# Mutations in a minibinder against a TfoX C-terminal domain-containing protein

The target is a bacterial TfoX C-terminal domain-containing protein.

Target sequence: MSKLTSMMNIGKEMSKKLISIGIDSPEKLIETGSEQAFLKLKEAYPRVCLVYLYTLEGAIQNIEFNCLPEDRKKELKAFSDQLKKKF

Starting binder sequence: STFVERFIEGIDDPRIARRAERARRRHQGPGSRISRRQFRVLMSLLLYRASPFIDDDDFDDAFDAVQQQEGKEGETYVTLDDINQFFEDQ

In silico complex, binder last:
């Protein structure tokens, strides 16, 4: 089990995906940020979806992914939509 | 308890919680199939705090991700077990 699974919202499968793209610790995930981490995930796993982005942000902020602030959810949704145009 | 059960327990609006529980019970039987449309309804209730910021395309992407994990590409349904496993494994 990796240190990543100690973060809120991060389980075994998310941890495996993050490790596979070089994000192998909570410190690296926090340093990378949710948006860039999601971008890297989508490059490797094209079917990751907006829930993954909320999950990553929640892990970084130590908030349940369903409970992120509304303004932050709007920002992340906009980022995800823009990213979908590239893929 | 399962992921879906835990999520419903966290719903702080009792009307939403009751609707989500009814939806869960409808699909809990062995072999029960959840269509893409039914999935959108269930997930909108489970994620109701986020659902104003999640559109149908996002729910469809999630449906596809749930299918992919079990080697069920091309199927027209998922099961409650698929959903639970997807989110518990995350």
């Amino acid at each position: 089990m990796s240190k990543l699974t100690s973060m809120m919202n991060i389980g075994k499968e998310m941890s495996k995906k993050l490790i596979s793209i070089g994000i192998d610790s909570p410190e690296k995930l926090i340093e990378t940020g949710s948006e860039q981490a999601f971008l890297k995930l989508k490059e490797a796993y094209p079917r990751v979806c907006l829930v993954y982005l909320y999950t990553l942000e929640g892990a970084i902020q130590n908030i349940e992914f369903n409970c992120l602030p509304e303004d932050r959810k709007k920002e992340l949704k906009a980022f995800s939509d823009q990213l979908k145009k590239k893929f | 308890s399962t992921f879906v059960e835990r999520f419903i327990e966290g719903i702080d609006d009792p009307r939403i919680a009751r609707r989500a529980e009814r939806a869960r019970r409808r699909h809990q039987g062995p072999g029960s199939r959840i269509s893409r449309r039914q999935f959108r309804v269930l997930m909108s209730l489970l994620l109701y705090r986020a659902s104003p910021f999640i559109d149908d395309d996002d729910f469809d992407d999630a449906f596809d991700a749930v299918q992919q994990q079990e080697g069920k590409e091309g199927e027209t349904y998922v099961t409650l077990d698929d959903i639970n496993q997807f989110f518990e494994d995350q």

All structures and binding outcomes here are computed predictions, and none is measured.

## Round 1: Q68E

Within the binder, Q68E greatly increases predicted affinity. Gln68, in helix 5, rests against target Arg47. Glutamate keeps that contact and adds a salt bridge, which probably explains the gain. The mutation enters the parent sequence, the best design so far.

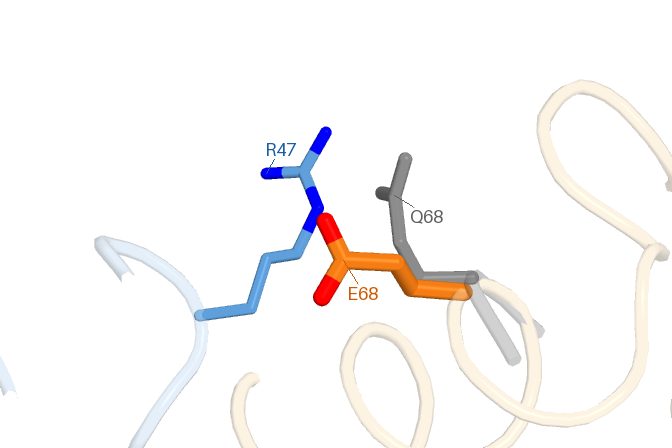
Q68E beside target Arg47, with the old side chain in gray, the new one in orange and the target in blue. These views use one predicted model apiece and draw its polar contacts as dashes; the discussion ignores those that don't recur across predictions.

## Round 2: D58I

With D58I, the binder is predicted to fall far short of the parent sequence. Asp58, in helix 5, touches target Leu50 and forms salt bridges with target Lys77 and Lys84, despite the nearby target Asp81. The variant cannot be placed reliably on the target, suggesting that these bridges help anchor the binder. Asp58 stays.

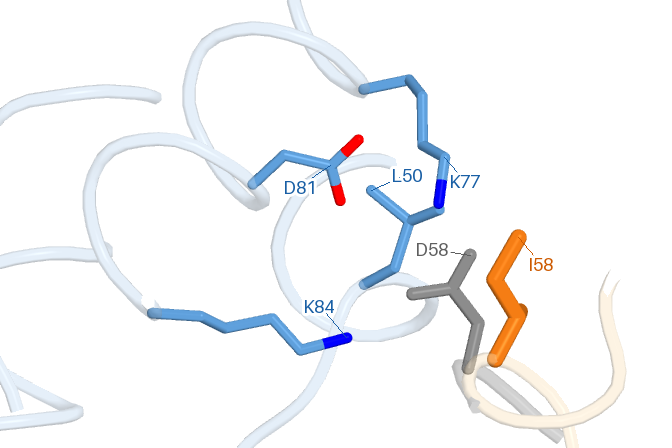
D58I laid onto the parent's pose, with target Leu50, Lys77, Asp81 and Lys84.

## Round 3: R49M and D58Q

R49M with D58Q produces much looser predicted binding, and neither is kept. In the parent, Arg49 of helix 4 contacts target Cys67 and makes a backbone hydrogen bond to target Lys73. The variant has no reliable bound arrangement. Losing the Asp58 charge is again a plausible cause, though R49M may contribute.

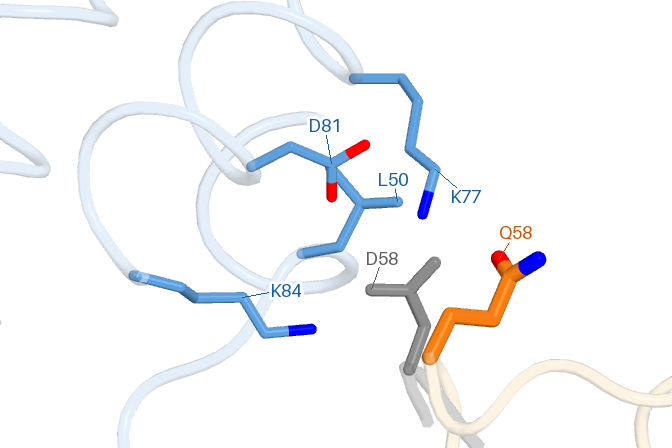
D58Q laid onto the parent's pose, with target Leu50, Lys77, Asp81 and Lys84.

## Round 4: D89W

The D89W variant's modelled binding falls below that of the parent sequence. Asp89, in helix 6, hydrogen-bonds backbone to backbone with target Lys12 and Glu13 and forms a salt bridge with that lysine. Tryptophan only grazes target Gly11, and binder Gln90 loses its backbone bond to target Met14. The bulky ring appears to unseat the binder's C-terminus, and Asp89 stays.

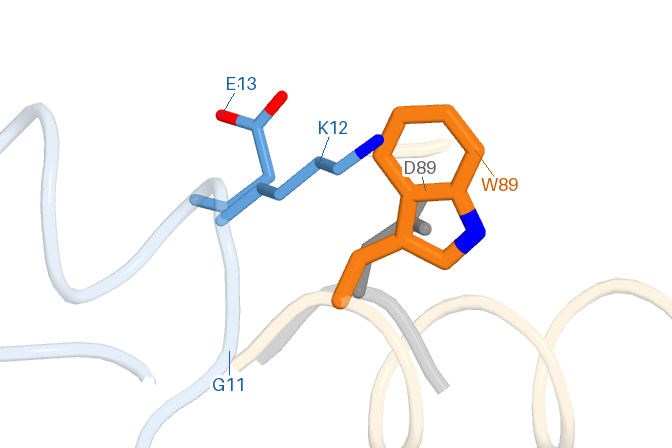
D89W with target Gly11, Lys12 and Glu13.

## Round 5: F53D and Q90S

F53D with Q90S yields a binder expected to grip less firmly, and both are dropped. Phe53, in helix 4, lies against target Glu70, Lys73, Lys74 and Lys77; aspartate gives up this packing and brings a like charge near Glu70. At the binder's terminus, Ser90 keeps the backbone bond to target Gly11 but loses hydrogen bonds to target Met14 and Thr55. Either mutation could be responsible.

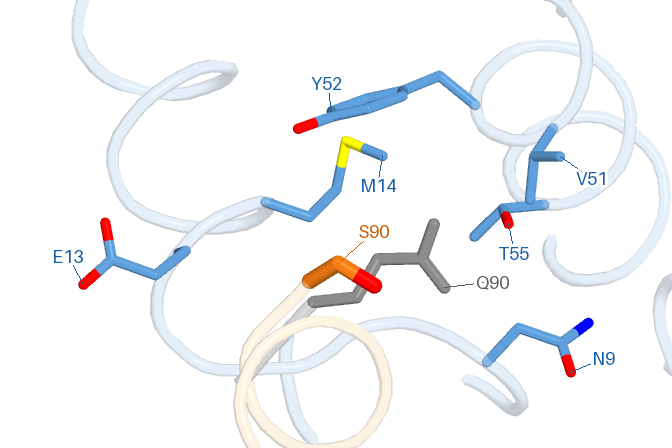
Q90S with nearby target residues, including Met14, Tyr52 and Thr55.

## Round 6: F87Y

F87Y sharply decreases the binder's predicted affinity. Phe87, in helix 6, sits against target Val51 and Phe65, whereas tyrosine only brushes the valine. Binder Gln90 also loses its backbone bond to target Met14. This hydrophobic patch seems to accommodate a polar hydroxyl poorly, and Phe87 is retained.

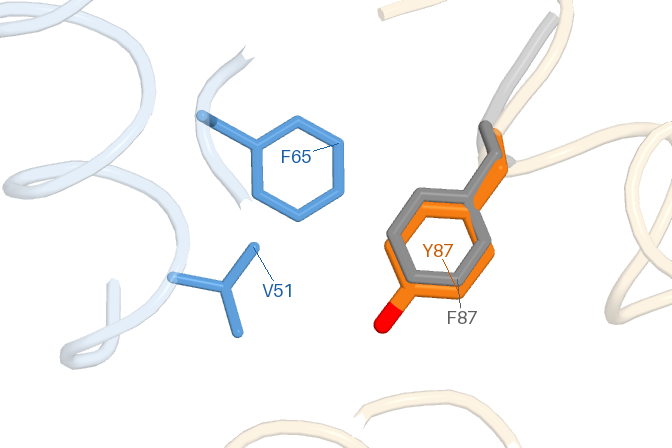
F87Y with target Val51 and Phe65.

## Round 7: F7M and A50L

With F7M and A50L, the binder is predicted to outperform the parent sequence, and both are carried forward. In binder helix 4, Ala50 scarcely reaches the target, while leucine packs against target Tyr54, Phe65, Asn66 and Lys73. In helix 1, Met7 gives up most of Phe7's contact with target Phe65 and Asn66. Binder Asp57 gains a salt bridge to target Lys84. Fuller contact at position 50 may explain the gain, but neither mutation is tested alone.

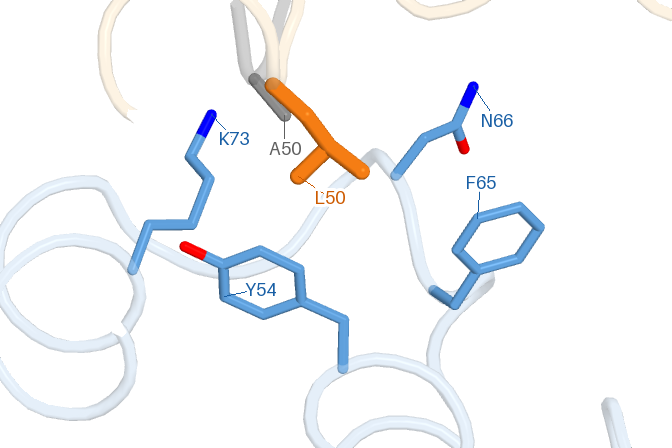
A50L with target Tyr54, Phe65, Asn66 and Lys73.

## Round 8: Q90L

Q90L produces predicted binding about equal to the parent's and is not adopted. Like glutamine, the terminal leucine contacts target Tyr52 and bonds to the backbone of target Gly11 and Met14. Those bonds use main-chain atoms, which probably explains the tolerance.

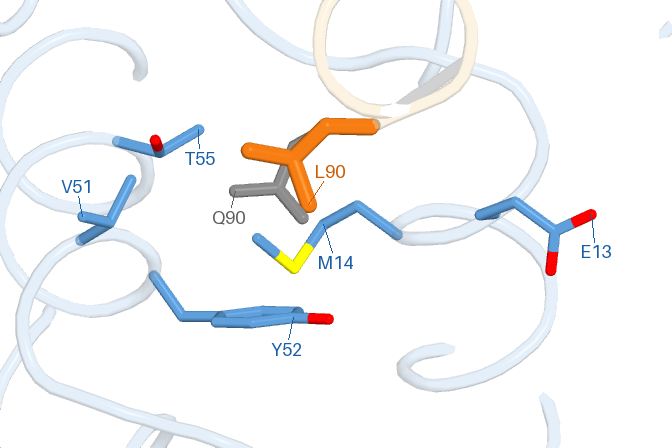
Q90L with nearby target residues, including Met14, Tyr52 and Thr55.

## Round 9: E68W

The E68W variant's computed binding parallels that of the parent sequence. In the current parent, Glu68 touches target Arg47 without a clear salt bridge. Tryptophan spreads across target Lys17, Tyr45 and Arg47, so broader packing may make up for the lost charge attraction. Glu68 stays.

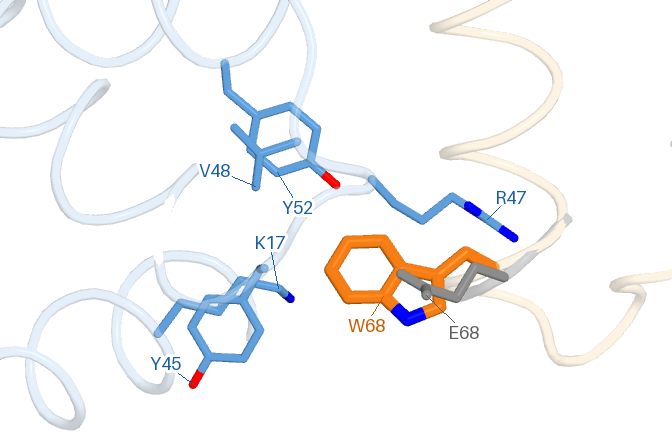
E68W with nearby target residues, including Lys17, Tyr45 and Arg47.

## Round 10: F53E and D58F

F53E with D58F yields a binder predicted to hold the target far less firmly, and neither is kept. Glu53 still touches target Lys73 and Lys74 but puts negative charge beside target Glu70. Phe58 contacts target Leu50 and Val51 but cannot form salt bridges. The binder's own Leu50 also loses contact with target Phe65 and Lys73. Both charge changes look unfavorable, but their effects cannot be separated.

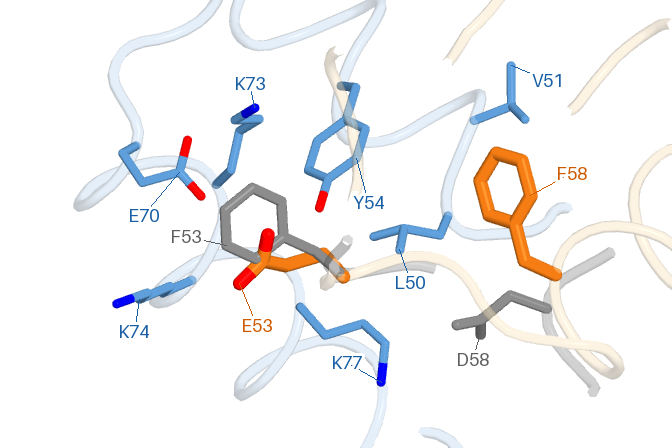
F53E and D58F with target Leu50, Val51, Tyr54, Glu70, Lys73, Lys74 and Lys77.

## Round 11: D61L

D61L greatly lowers the binder's predicted affinity and is discarded. In helix 5, it trades a salt bridge with target Lys84 for contact with target Cys49. Binder Asp58 also loses its hold on target Leu50 and Lys77. New contacts, from binder Asp55 to Lys84 and binder Phe53 to Lys77, apparently fail to compensate for the disturbed charge network.

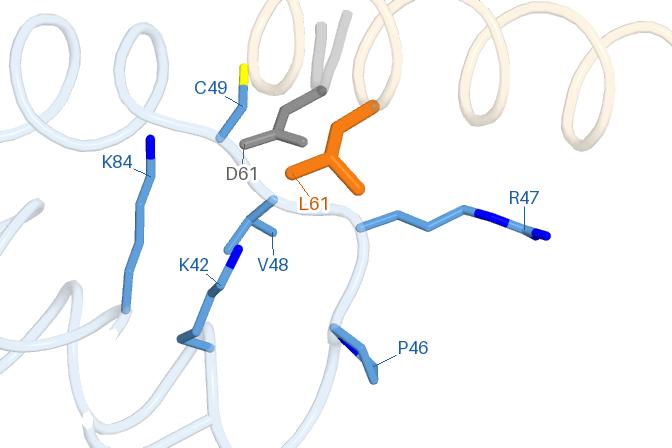
D61L with nearby target residues, including Arg47, Cys49 and Lys84.

## Round 12: I54R and D64Q

With I54R and D64Q, the binder is predicted to underperform the parent sequence by a wide margin. Loop residue Ile54 lies against target Tyr54, whereas arginine finds no stable partner. In helix 5, Gln64 loses Asp64's salt bridge to target Arg47, although binder Glu68 picks one up. Either loss could matter, and neither mutation is kept.

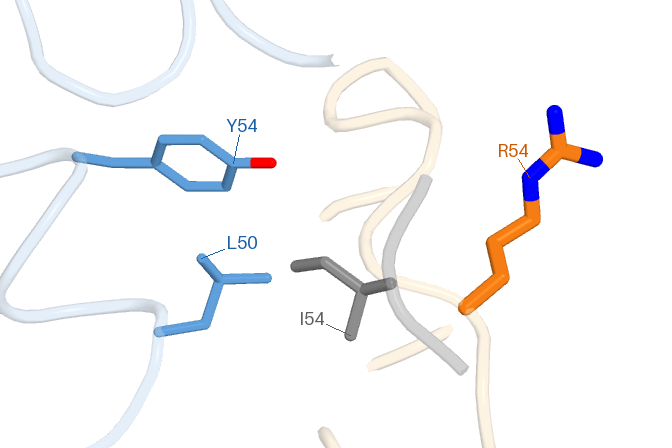
I54R with target Leu50 and Tyr54.

## Round 13: Q69H and F87D

Q69H with F87D produces far looser modelled binding, leaving the parent unchanged. Binder Gln69, in helix 5, touches target Glu13, and Phe87 covers target Val51 and Phe65; neither replacement keeps a lasting contact. Binder Phe3 also leaves that phenylalanine. A charge at the hydrophobic patch is a likely cause, consistent with F87Y, though Q69H may add to the loss.

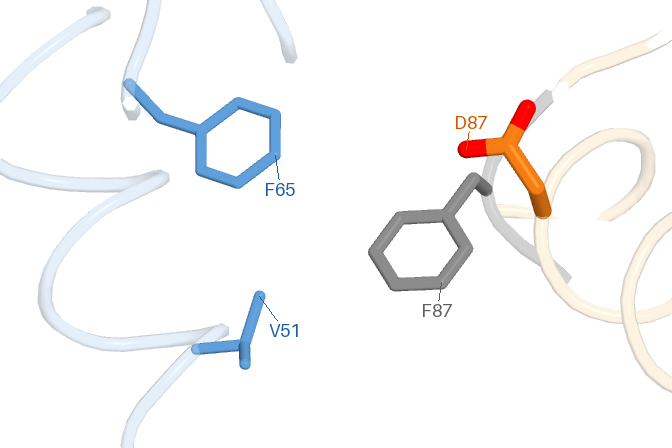
F87D with target Val51 and Phe65.

## Round 14: P30K

The P30K variant's predicted binding roughly matches the parent's. Neither proline nor lysine engages the target from this loop, which fits the neutral result. Binder Phe53 gains contact with target Lys77 without evident benefit. Pro30 stays.

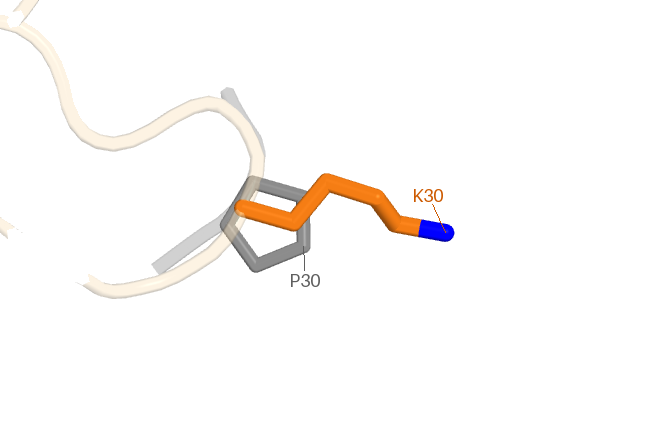
P30K, with no target residue close enough to be drawn.

## Round 15: L50S

L50S yields a binder expected to grip about as firmly as the parent sequence. Serine gives up leucine's packing against target Tyr54 and Phe65 but hydrogen-bonds to target Asn66 and Lys73, while binder Met7 and Leu47 gain contact with that asparagine. Polar bonds seem able to replace hydrophobic packing here. The parent keeps leucine.

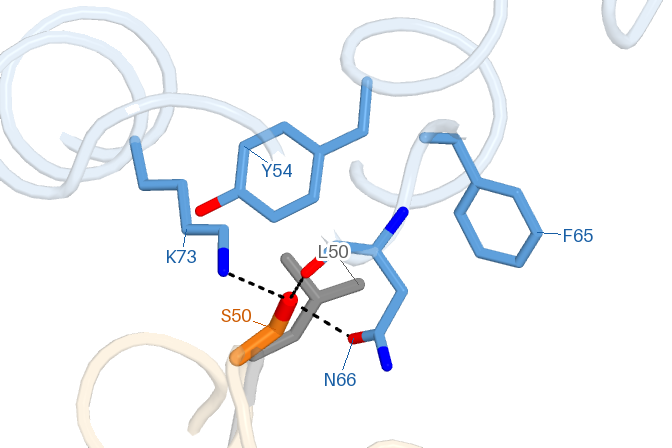
L50S with target Tyr54, Phe65, Asn66 and Lys73.

## Round 16: A62L

Within the binder, A62L increases predicted affinity and joins the parent sequence. Ala62, in helix 5, only skims target Cys49 and Val51, while leucine packs against both. Binder Asp61 also gains contact with the cysteine. Covering this nonpolar surface appears to outweigh the contacts lost between binder Ile54 and target Tyr54, and between binder Asp57 and target Lys84.

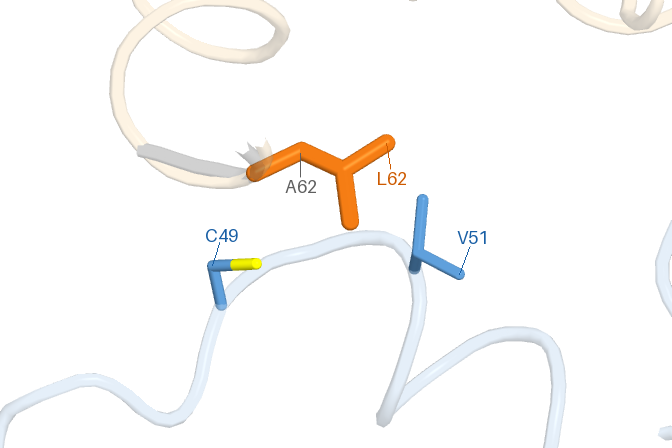
A62L with target Cys49 and Val51.

## Round 17: E68R

With E68R, the binder is predicted to underperform the parent sequence. Arginine still touches target Arg47 but sets one positive charge beside another, and binder Phe87 loses contact with target Val51, among other shifts. Since uncharged tryptophan is tolerated here, repulsion is a plausible cause. Glu68 stays.

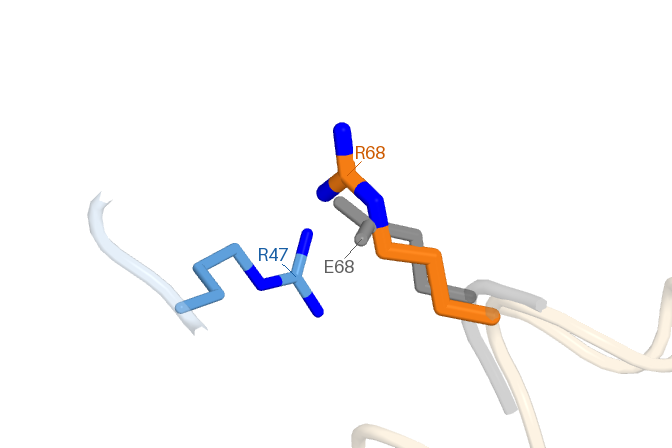
E68R with target Arg47.

## Round 18: D89R

D89R produces roughly equivalent predicted binding and is not adopted. Arginine loses the salt bridge to target Lys12 but removes the like charge beside target Glu13, and it keeps the backbone bonds to both. Taken with D89W, this suggests that backbone pairing matters more here than charge.

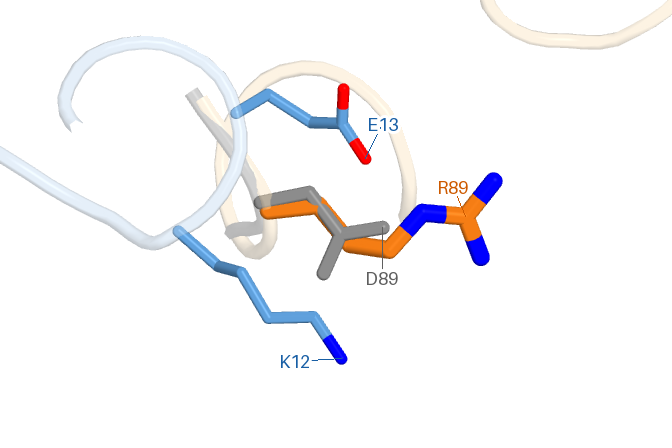
D89R with target Lys12 and Glu13.

## Final design

The best design in the series carries F7M, A50L, A62L and Q68E. It is predicted to bind far better than the start, with a confidently modelled interface.

Final binder sequence: STFVERMIEGIDDPRIARRAERARRRHQGPGSRISRRQFRVLMSLLLYRLSPFIDDDDFDDLFDAVQEQEGKEGETYVTLDDINQFFEDQ

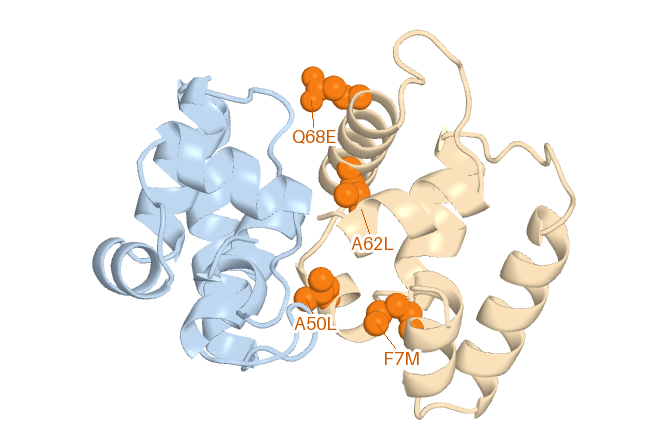
The final complex, with the target in pale blue, the binder in pale orange and side chains that differ from the start as orange spheres.

## What the target wants from a binder

The predictions favor acidic side chains at binder positions 58 and 61, facing the target's Lys77 and Lys84 patch. They also favor hydrophobic coverage of target Cys49, Val51 and Phe65, supplied by binder Leu62 and Phe87. Beside target Arg47, binder position 68 does best with glutamate or a broadly packing tryptophan.

Binder position 50 accepts either leucine's packing or serine's hydrogen bonds. Positions 89 and 90 tolerate substitutions that preserve backbone pairing with target Gly11 through Met14. Keeping binder Phe53, Ile54 and Asp64 looks prudent, although the evidence comes only from paired mutations.

The predictions disfavor hydrophobic replacements for binder Asp58 or Asp61, added polarity at position 87, positive charge at 68, and a bulky ring at 89 that disrupts the backbone pairing.